Minibinder design against a Micromonosporaceae cyclic nucleotide-binding domain

The target was a cyclic nucleotide-binding domain-containing protein from Micromonosporaceae, of which this sequence may be a single domain. The site combined a largely hydrophobic helical surface, bordered by arginines, with neighbouring strands and aromatic loops. The starting design was a 70-residue minibinder that met it mainly through helices 2 and 4.

Target sequence: MRETRTCLVLNQLHEYPFLDELPDPWLDLLADLGQPVEYPAKHRIFSEGDRAEHFWLIGDGAVTLDVHDPERGDIAIETIAAGSALGWSWMFPPYRWHFGAVTTRATRALRFRGRDVLLMCRANPVAGMDLMQRFVGVTLERLQATRFRLLNR

Starting binder sequence: MSAAERMLESMSPEERMFLDHIFSPEQFEEFEEFIEENGLGNGPNGQATDEDLARFMLYLFQKAMAEEAQ

Backbone model:
């Protein structure tokens, strides 16, 4: 079971462009930590204020980030598409989500416990630095893509 | 007004919402300190740049790794 899961996760990791050319030994380490998950449309993955312990790599589907307003309900902030990472709040005190996440259509993802990935990065600092730079790059690309869409409106 | 605040004021509402869901107010204060300590914030009109933000995010990752060792 674990070997079958790891092989499945490893094959899925090749679906994320930001991991292109990550050396195979480091992909193997990351694959050992991943859990395939599937969510139906309109499924709340987490709510603002929940304990933040995981992050996700979104494979197929879409996830909307939102905040809850007592008077207006859930207010959408951003929609994250396939190839992107979901969840940053697990790294920082108070270790709680600053926003909620809900699927807008059926979504496949790889779920990682953040602490396990940090420990892997610390034990393998060359791989850890490479991986961290890639996560930062994906996040910055999302900001720049938002800017680009406004310029081409 | 700080370089980080100038960056925020130059952004669209959509860009500001993006940053708001990544960083808390406390993390924005830390970003301002990071900029000053590292001589950053040299963008147009004294703004923080996308590169400054990327460096700060990497710093936050490195800090999180160090805290796991504690």

Every structure and binding outcome here came from computation, not experiment. Each variant was made from, and compared with, the best design so far, called the parent sequence. Substitutions always refer to the binder.

The first variant combined E15Q, F61H and A64Y. Binder E15 had formed a salt bridge with target R147, F61 had nestled among target W88, M91, M132, F135 and V136, and A64 had met target L118. Computationally, the variant bound less favorably than the parent sequence. Y64 reached target P93 and Y95, but H61 kept only M132, and neither Q15 nor binder D50 was salt-bridged to R147. Lost charge pairing and a polar ring in a greasy pocket were both plausible costs.

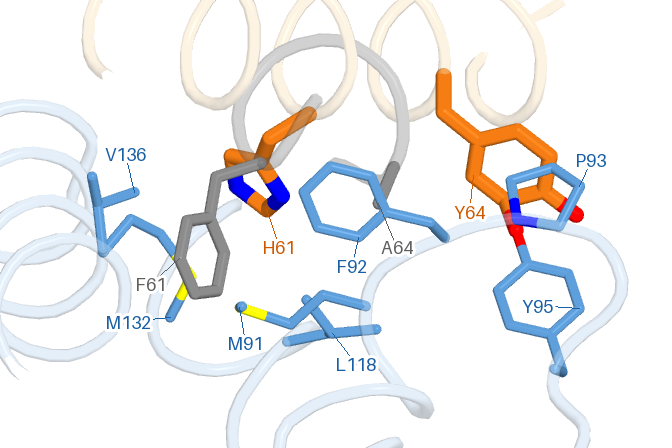
F61H and A64Y near target M91, P93, Y95 and M132, with old side chains gray, new ones orange and target residues blue. In every panel, a dashed line is a polar contact in that particular model; a bond that most other predictions lack is treated as absent in the text.

E15M and F61L changed the same salt-bridging glutamate and pocket phenylalanine. This variant behaved as a severely compromised binder in the prediction and could not be placed reliably. Methionine cannot pair with target R147, and branched leucine may have fitted the pocket poorly.

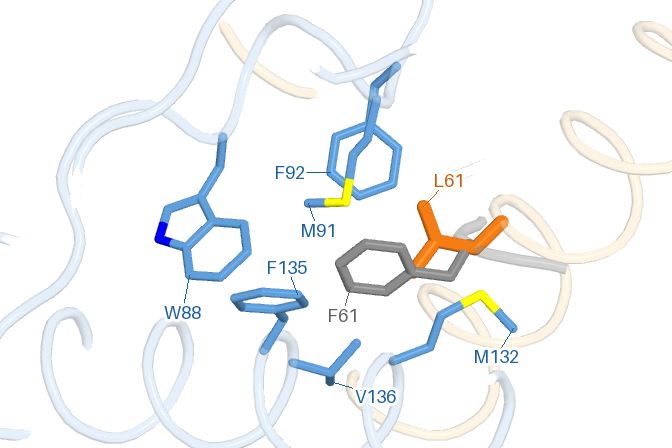
F61L among target W88, M91, M132 and F135.

E15M was then joined by M65I and A66Y. On helix 4, M65 had rested against target C121 and M132, while A66 only grazed target R122. The substitutions rendered the binder far less potent in the model, with no dependable binding geometry. Removal of the charge at position 15 was again a suspect, though it was not isolated.

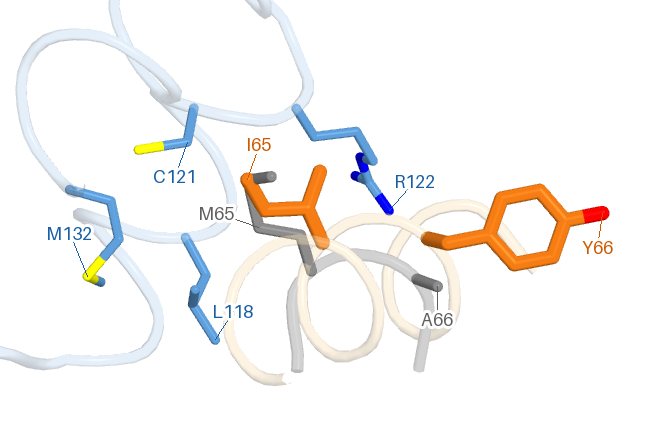
M65I and A66Y beside target C121, R122 and M132.

The next variant carried F18P, L19F and L53R. Binder F18 had lain against target T139, R142 and L143, and both leucines had brushed L143. For this combination, predicted binding was lower, and the placement was uncertain. Proline lacks a backbone NH and may have disturbed helix 2.

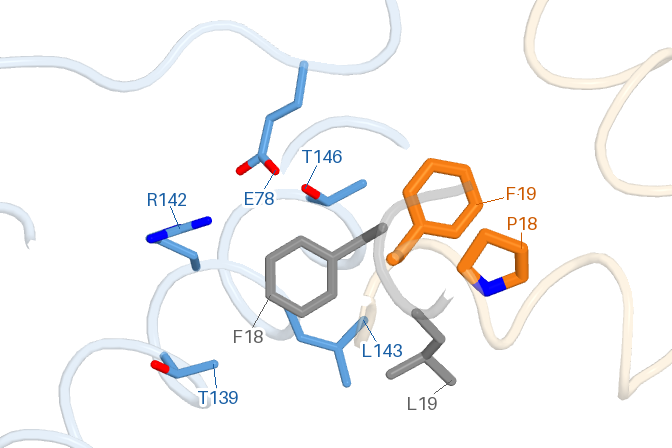
F18P and L19F near target T139, R142 and L143, overlaid on the parent's pose.

M17V, M57E and F61Y altered the residues facing target I77, target V136 and T139, and the pocket around target M132, respectively. Together they probably impaired binding, according to a model that found no reliable pose. A carboxylate and a hydroxyl would both be costly to bury in this hydrophobic surface.

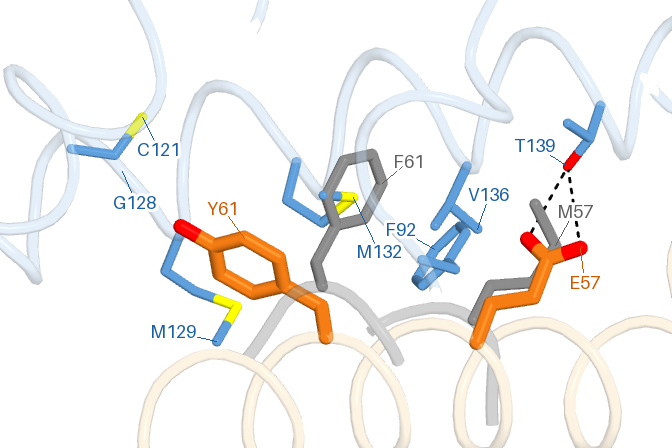
F61Y and M57E near target M132, V136 and T139.

E14Y and L60H replaced a glutamate that skimmed target T146 and L150 and a leucine that contacted target F92. Given these substitutions, predicted binding dropped. No trustworthy complex emerged to explain why, although histidine would be a more polar partner for F92.

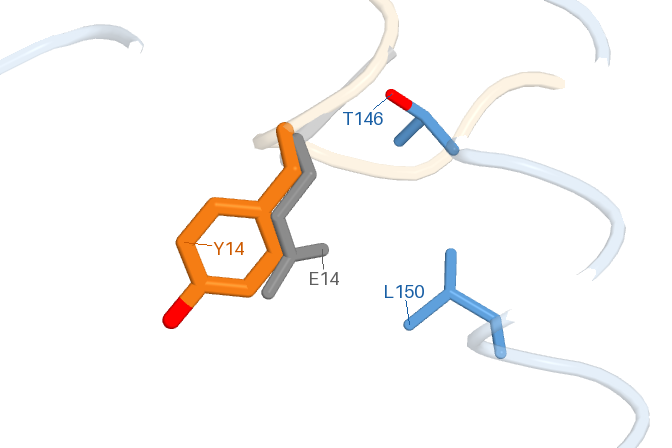
E14Y beside target T146 and L150, overlaid on the parent's pose.

E15R, F61Y and A64L revisited the binder's contacts with target R147, the M132 pocket and L118. Computationally, this binder compared very unfavorably with the parent sequence, and its position was unresolved. Arginine in place of E15 could have turned attraction to R147 into repulsion.

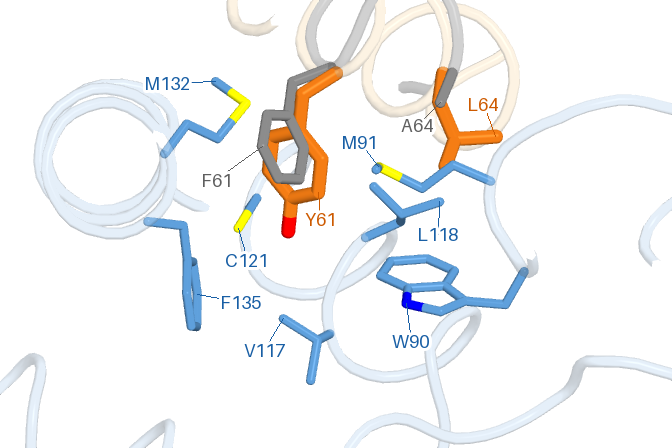
F61Y and A64L near target M91, L118 and M132, overlaid on the parent's pose.

H21S and F61M changed a histidine lying on target I77 and F99, along with the pocket phenylalanine. The variant behaved as an improved binder in the prediction and became the parent sequence. S21 kept F99 and made a backbone hydrogen bond with target H98, while M61 settled against target M91 and M132. Flexible, unbranched methionine may have suited the pocket better than rings or leucine, but the gain could not be assigned to either substitution.

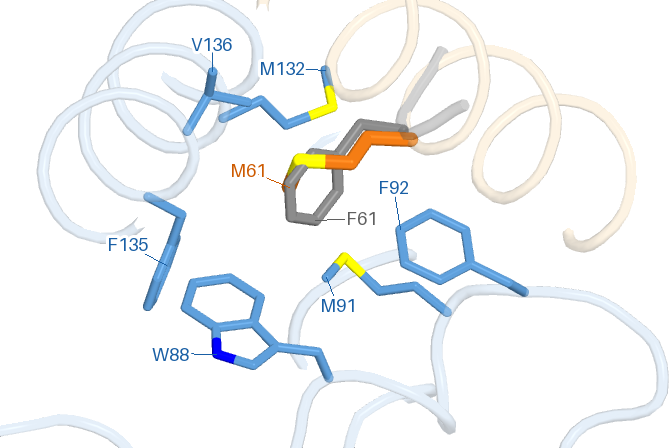
F61M among target W88, M91, M132 and F135.

S24N, A54V and M57I followed. Binder S24 had been at the fringe of target H98, A54 just within reach of target V136 and L140, and M57 against V136 and T139. The changes rendered the binder much less potent computationally and left its pose in doubt. Valine and isoleucine branch close to the backbone and may have strained or crowded helix 4.

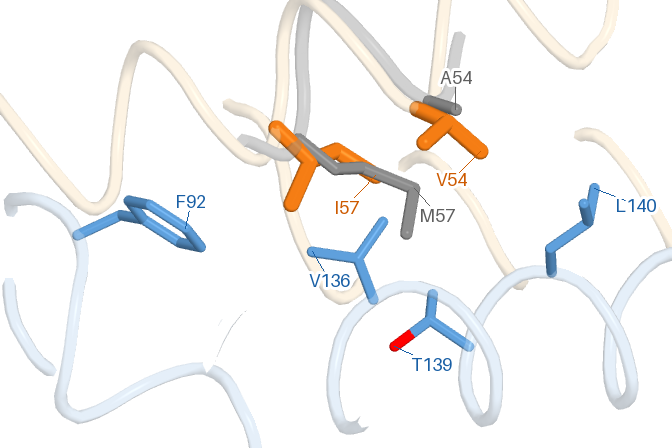
M57I and A54V facing target V136, T139 and L140.

Another variant combined M11D, I22H and E68D. Binder M11 had lightly touched target L143 and R147, I22 had contacted target W88, and E68 had formed a salt bridge with target R115. For this set, predicted binding was much lower. D11 made no lasting contact, H22 turned to target F99, and D68 only grazed target R122. The binder's hydrogen bonds to target H98 also vanished, suggesting that polar replacements had unsettled helix 2.

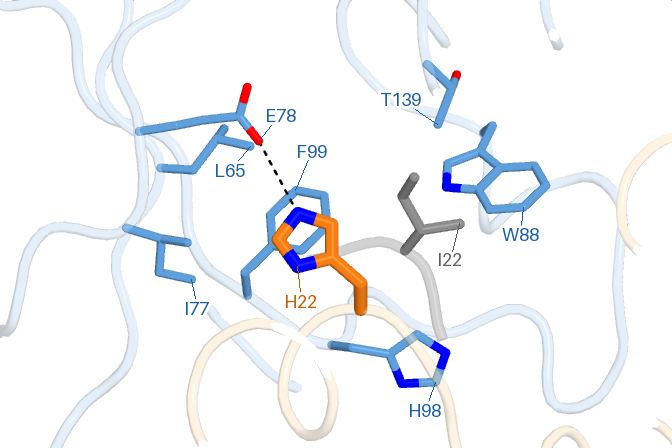
I22H near target W88, H98 and F99.

E14I, S21H and I22Q changed residues touching target L150, H98 and F99, and W88, respectively. They probably impaired binding severely, as modelled, and no pose was convincing. Histidine had been tolerated at position 21 in the starting design, so the lost charge at 14 or lost hydrophobicity at 22 seemed likelier causes.

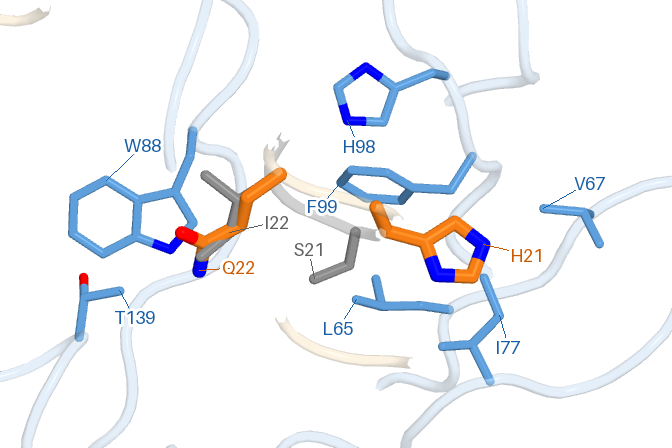
S21H and I22Q near target I77, W88 and F99, overlaid on the parent's pose.

L58E, L60A and Q62L all lay on helix 4, where L58 had met target M129, M132 and Q133, L60 target F92, and Q62 target M129 and M132. With these changes, predicted binding dropped sharply, and the binder could not be positioned with confidence. Placing a charge against the methionines while trimming the partner of F92 plausibly weakened the hydrophobic face.

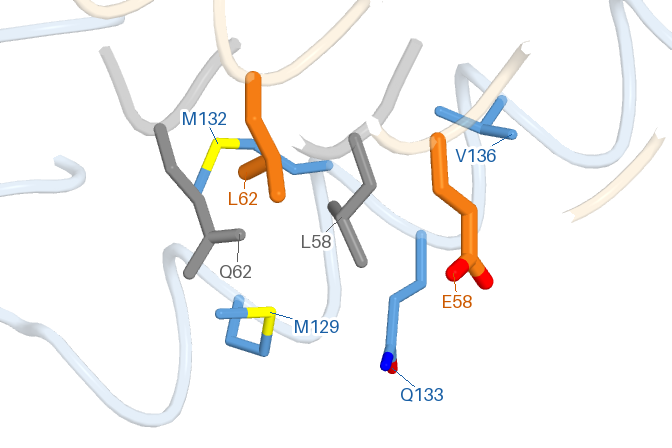
L58E and Q62L near target M129, M132 and Q133, overlaid on the parent's pose.

M1S, M57F and E68A changed a terminal residue without stable target contact, the methionine on target V136 and T139, and the glutamate paired with target R115. Computationally, the variant bound more favorably than the parent sequence, and it took over that role. S1 stayed off the target. F57 kept the old contacts and added target W88 and F92, while A68 met target L118 and L119 and made a backbone hydrogen bond with R115. The ring probably filled space between the target's helix and aromatic loop, and the salt bridge at 68 appeared dispensable.

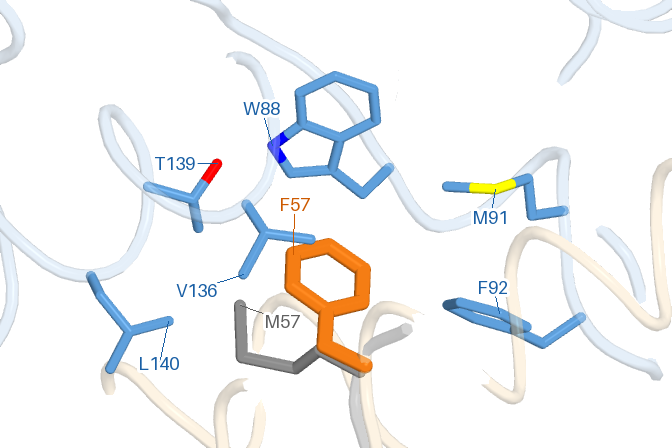
M57F among target W88, F92, V136 and T139.

E15D and F57Y shortened the partner of target R147 and added a hydroxyl to the ring lying against target W88 and F92. This variant behaved as a compromised binder in the model. D15 paired with target R142 instead and hydrogen-bonded to T146, while Y57 left W88 and picked up target M91 and L140. Aspartate may have been too short for the original pairing, and the hydroxyl may have displaced the ring.

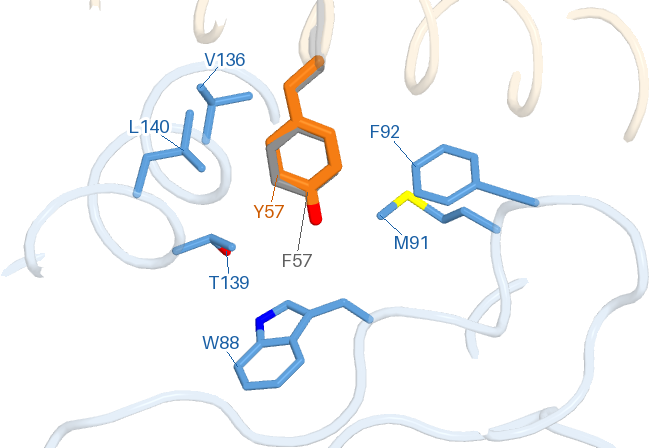
F57Y near target W88, M91, F92 and L140.

E14Q and S21R replaced residues touching target L150 and F99, respectively. The pair rendered the binder far less potent in the prediction. Q14 kept L150, and R21 gained target L65 and I77 and a salt bridge with target E78, but binder F57 lost W88 and F92. Accommodating the long arginine may have shifted the binder at the expense of its hydrophobic contacts.

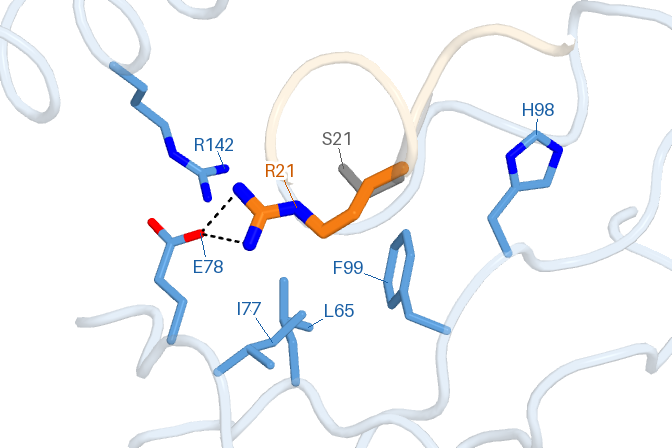
S21R near target L65, I77, E78 and F99.

D20E and A66R altered a residue with a backbone hydrogen bond to target H98 and one at the edge of target R122. For these substitutions, predicted binding was steady, and the parent sequence was retained. E20 kept its bond and R66 made a backbone hydrogen bond with R122. Such bonds probably depended little on the side chain.

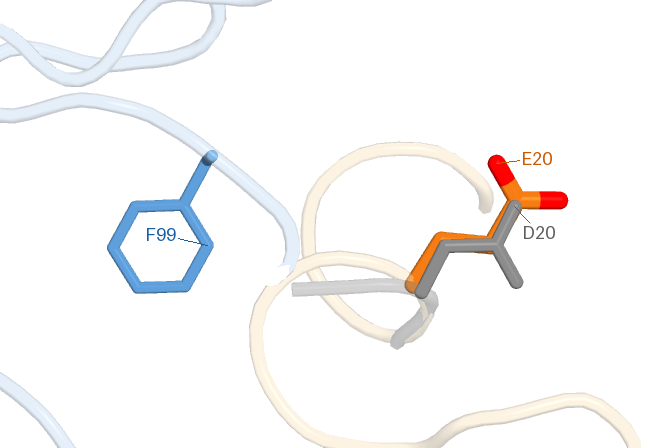
D20E beside target F99.

F18Y and E67V changed the ring on target T139, R142 and L143 and a glutamate that brushed target Y95. The calculations suggested that they probably made little difference to binding, and neither was kept. Y18 added target E78 and a hydrogen bond to the T139 backbone, while V67 stayed peripheral. Binder M61 and Q62 lost contact with target W88 and M129, respectively, perhaps offsetting any gain.

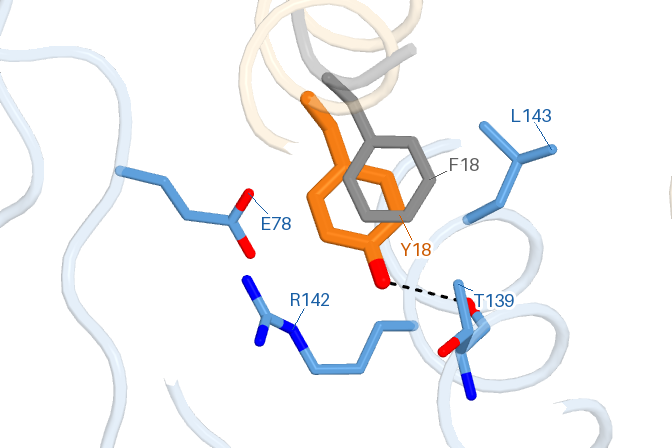
F18Y among target E78, T139, R142 and L143.

S12Q, F18Q and S21Y replaced a serine just reaching target L150, the same phenylalanine, and the serine on target F99. Given these substitutions, predicted binding rose, and the variant became the parent sequence. Q12 rested on L150, and Q18 hydrogen-bonded to target E78 and R142 while keeping L143. Y21 covered target L65 and F99 and also hydrogen-bonded to E78, and binder E14 gained a salt bridge with target R153. Neutral polar groups seemed to suit this partly charged patch, with tyrosine adding hydrophobic contact without displacing F57, though no substitution was tested alone.

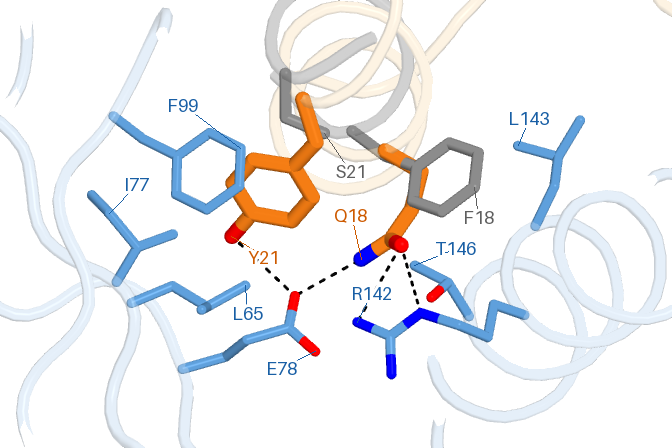
S21Y and F18Q near target L65, E78, F99 and R142.

E14K and S24T changed the glutamate contacting target L150 and R153 and a loop serine skirting target P93, P94 and H98. Computationally, this binder compared very unfavorably with the parent sequence. K14 only grazed target T146, and T24 remained marginal. Binder Y21 lost its hydrogen bond to target E78, and I22 left W88. Charge reversal near the target's arginines was the likeliest cause, consistent with the predicted decline of every variant that replaced E14.

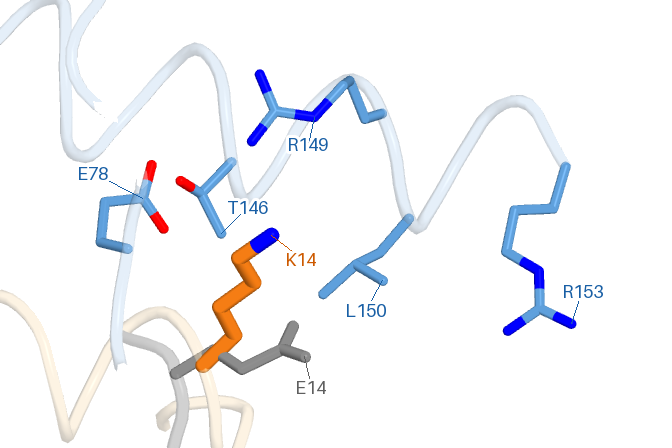
E14K near target T146, R149, L150 and R153.

The best design overall carried M1S, S12Q, F18Q, H21Y (by way of serine), M57F, F61M and E68A. It was predicted to bind far better than the starting design, with a confidently modelled interface.

Final binder sequence: SSAAERMLESMQPEERMQLDYIFSPEQFEEFEEFIEENGLGNGPNGQATDEDLARFFLYLMQKAMAEAAQ

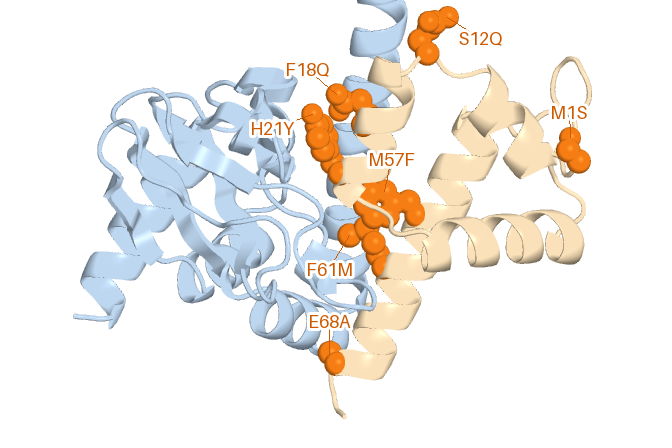
The final complex, with the target pale blue, the binder pale orange and side chains that differ from the start as orange spheres.

Because substitutions always came in groups, the preferences at single positions remained inferences. The predictions favored a hydrophobic face on binder helix 4: phenylalanine at 57 between target W88, F92 and V136, methionine at 61 against target M91 and M132, and L58, L60 and M65 around them, with alanine sufficient at 68. On helix 2 they favored glutamates at 14 and 15 facing target R153 and R147, the latter also paired with binder D50. They also favored glutamine at 18 and tyrosine at 21 around target E78, and hydrophobic isoleucine at 22 against target W88. They disfavored variants that removed, shortened or reversed those glutamates, put proline at 18 or arginine at 21, added branching at 57 or 61, or placed charged or polar groups in the hydrophobic core of the interface.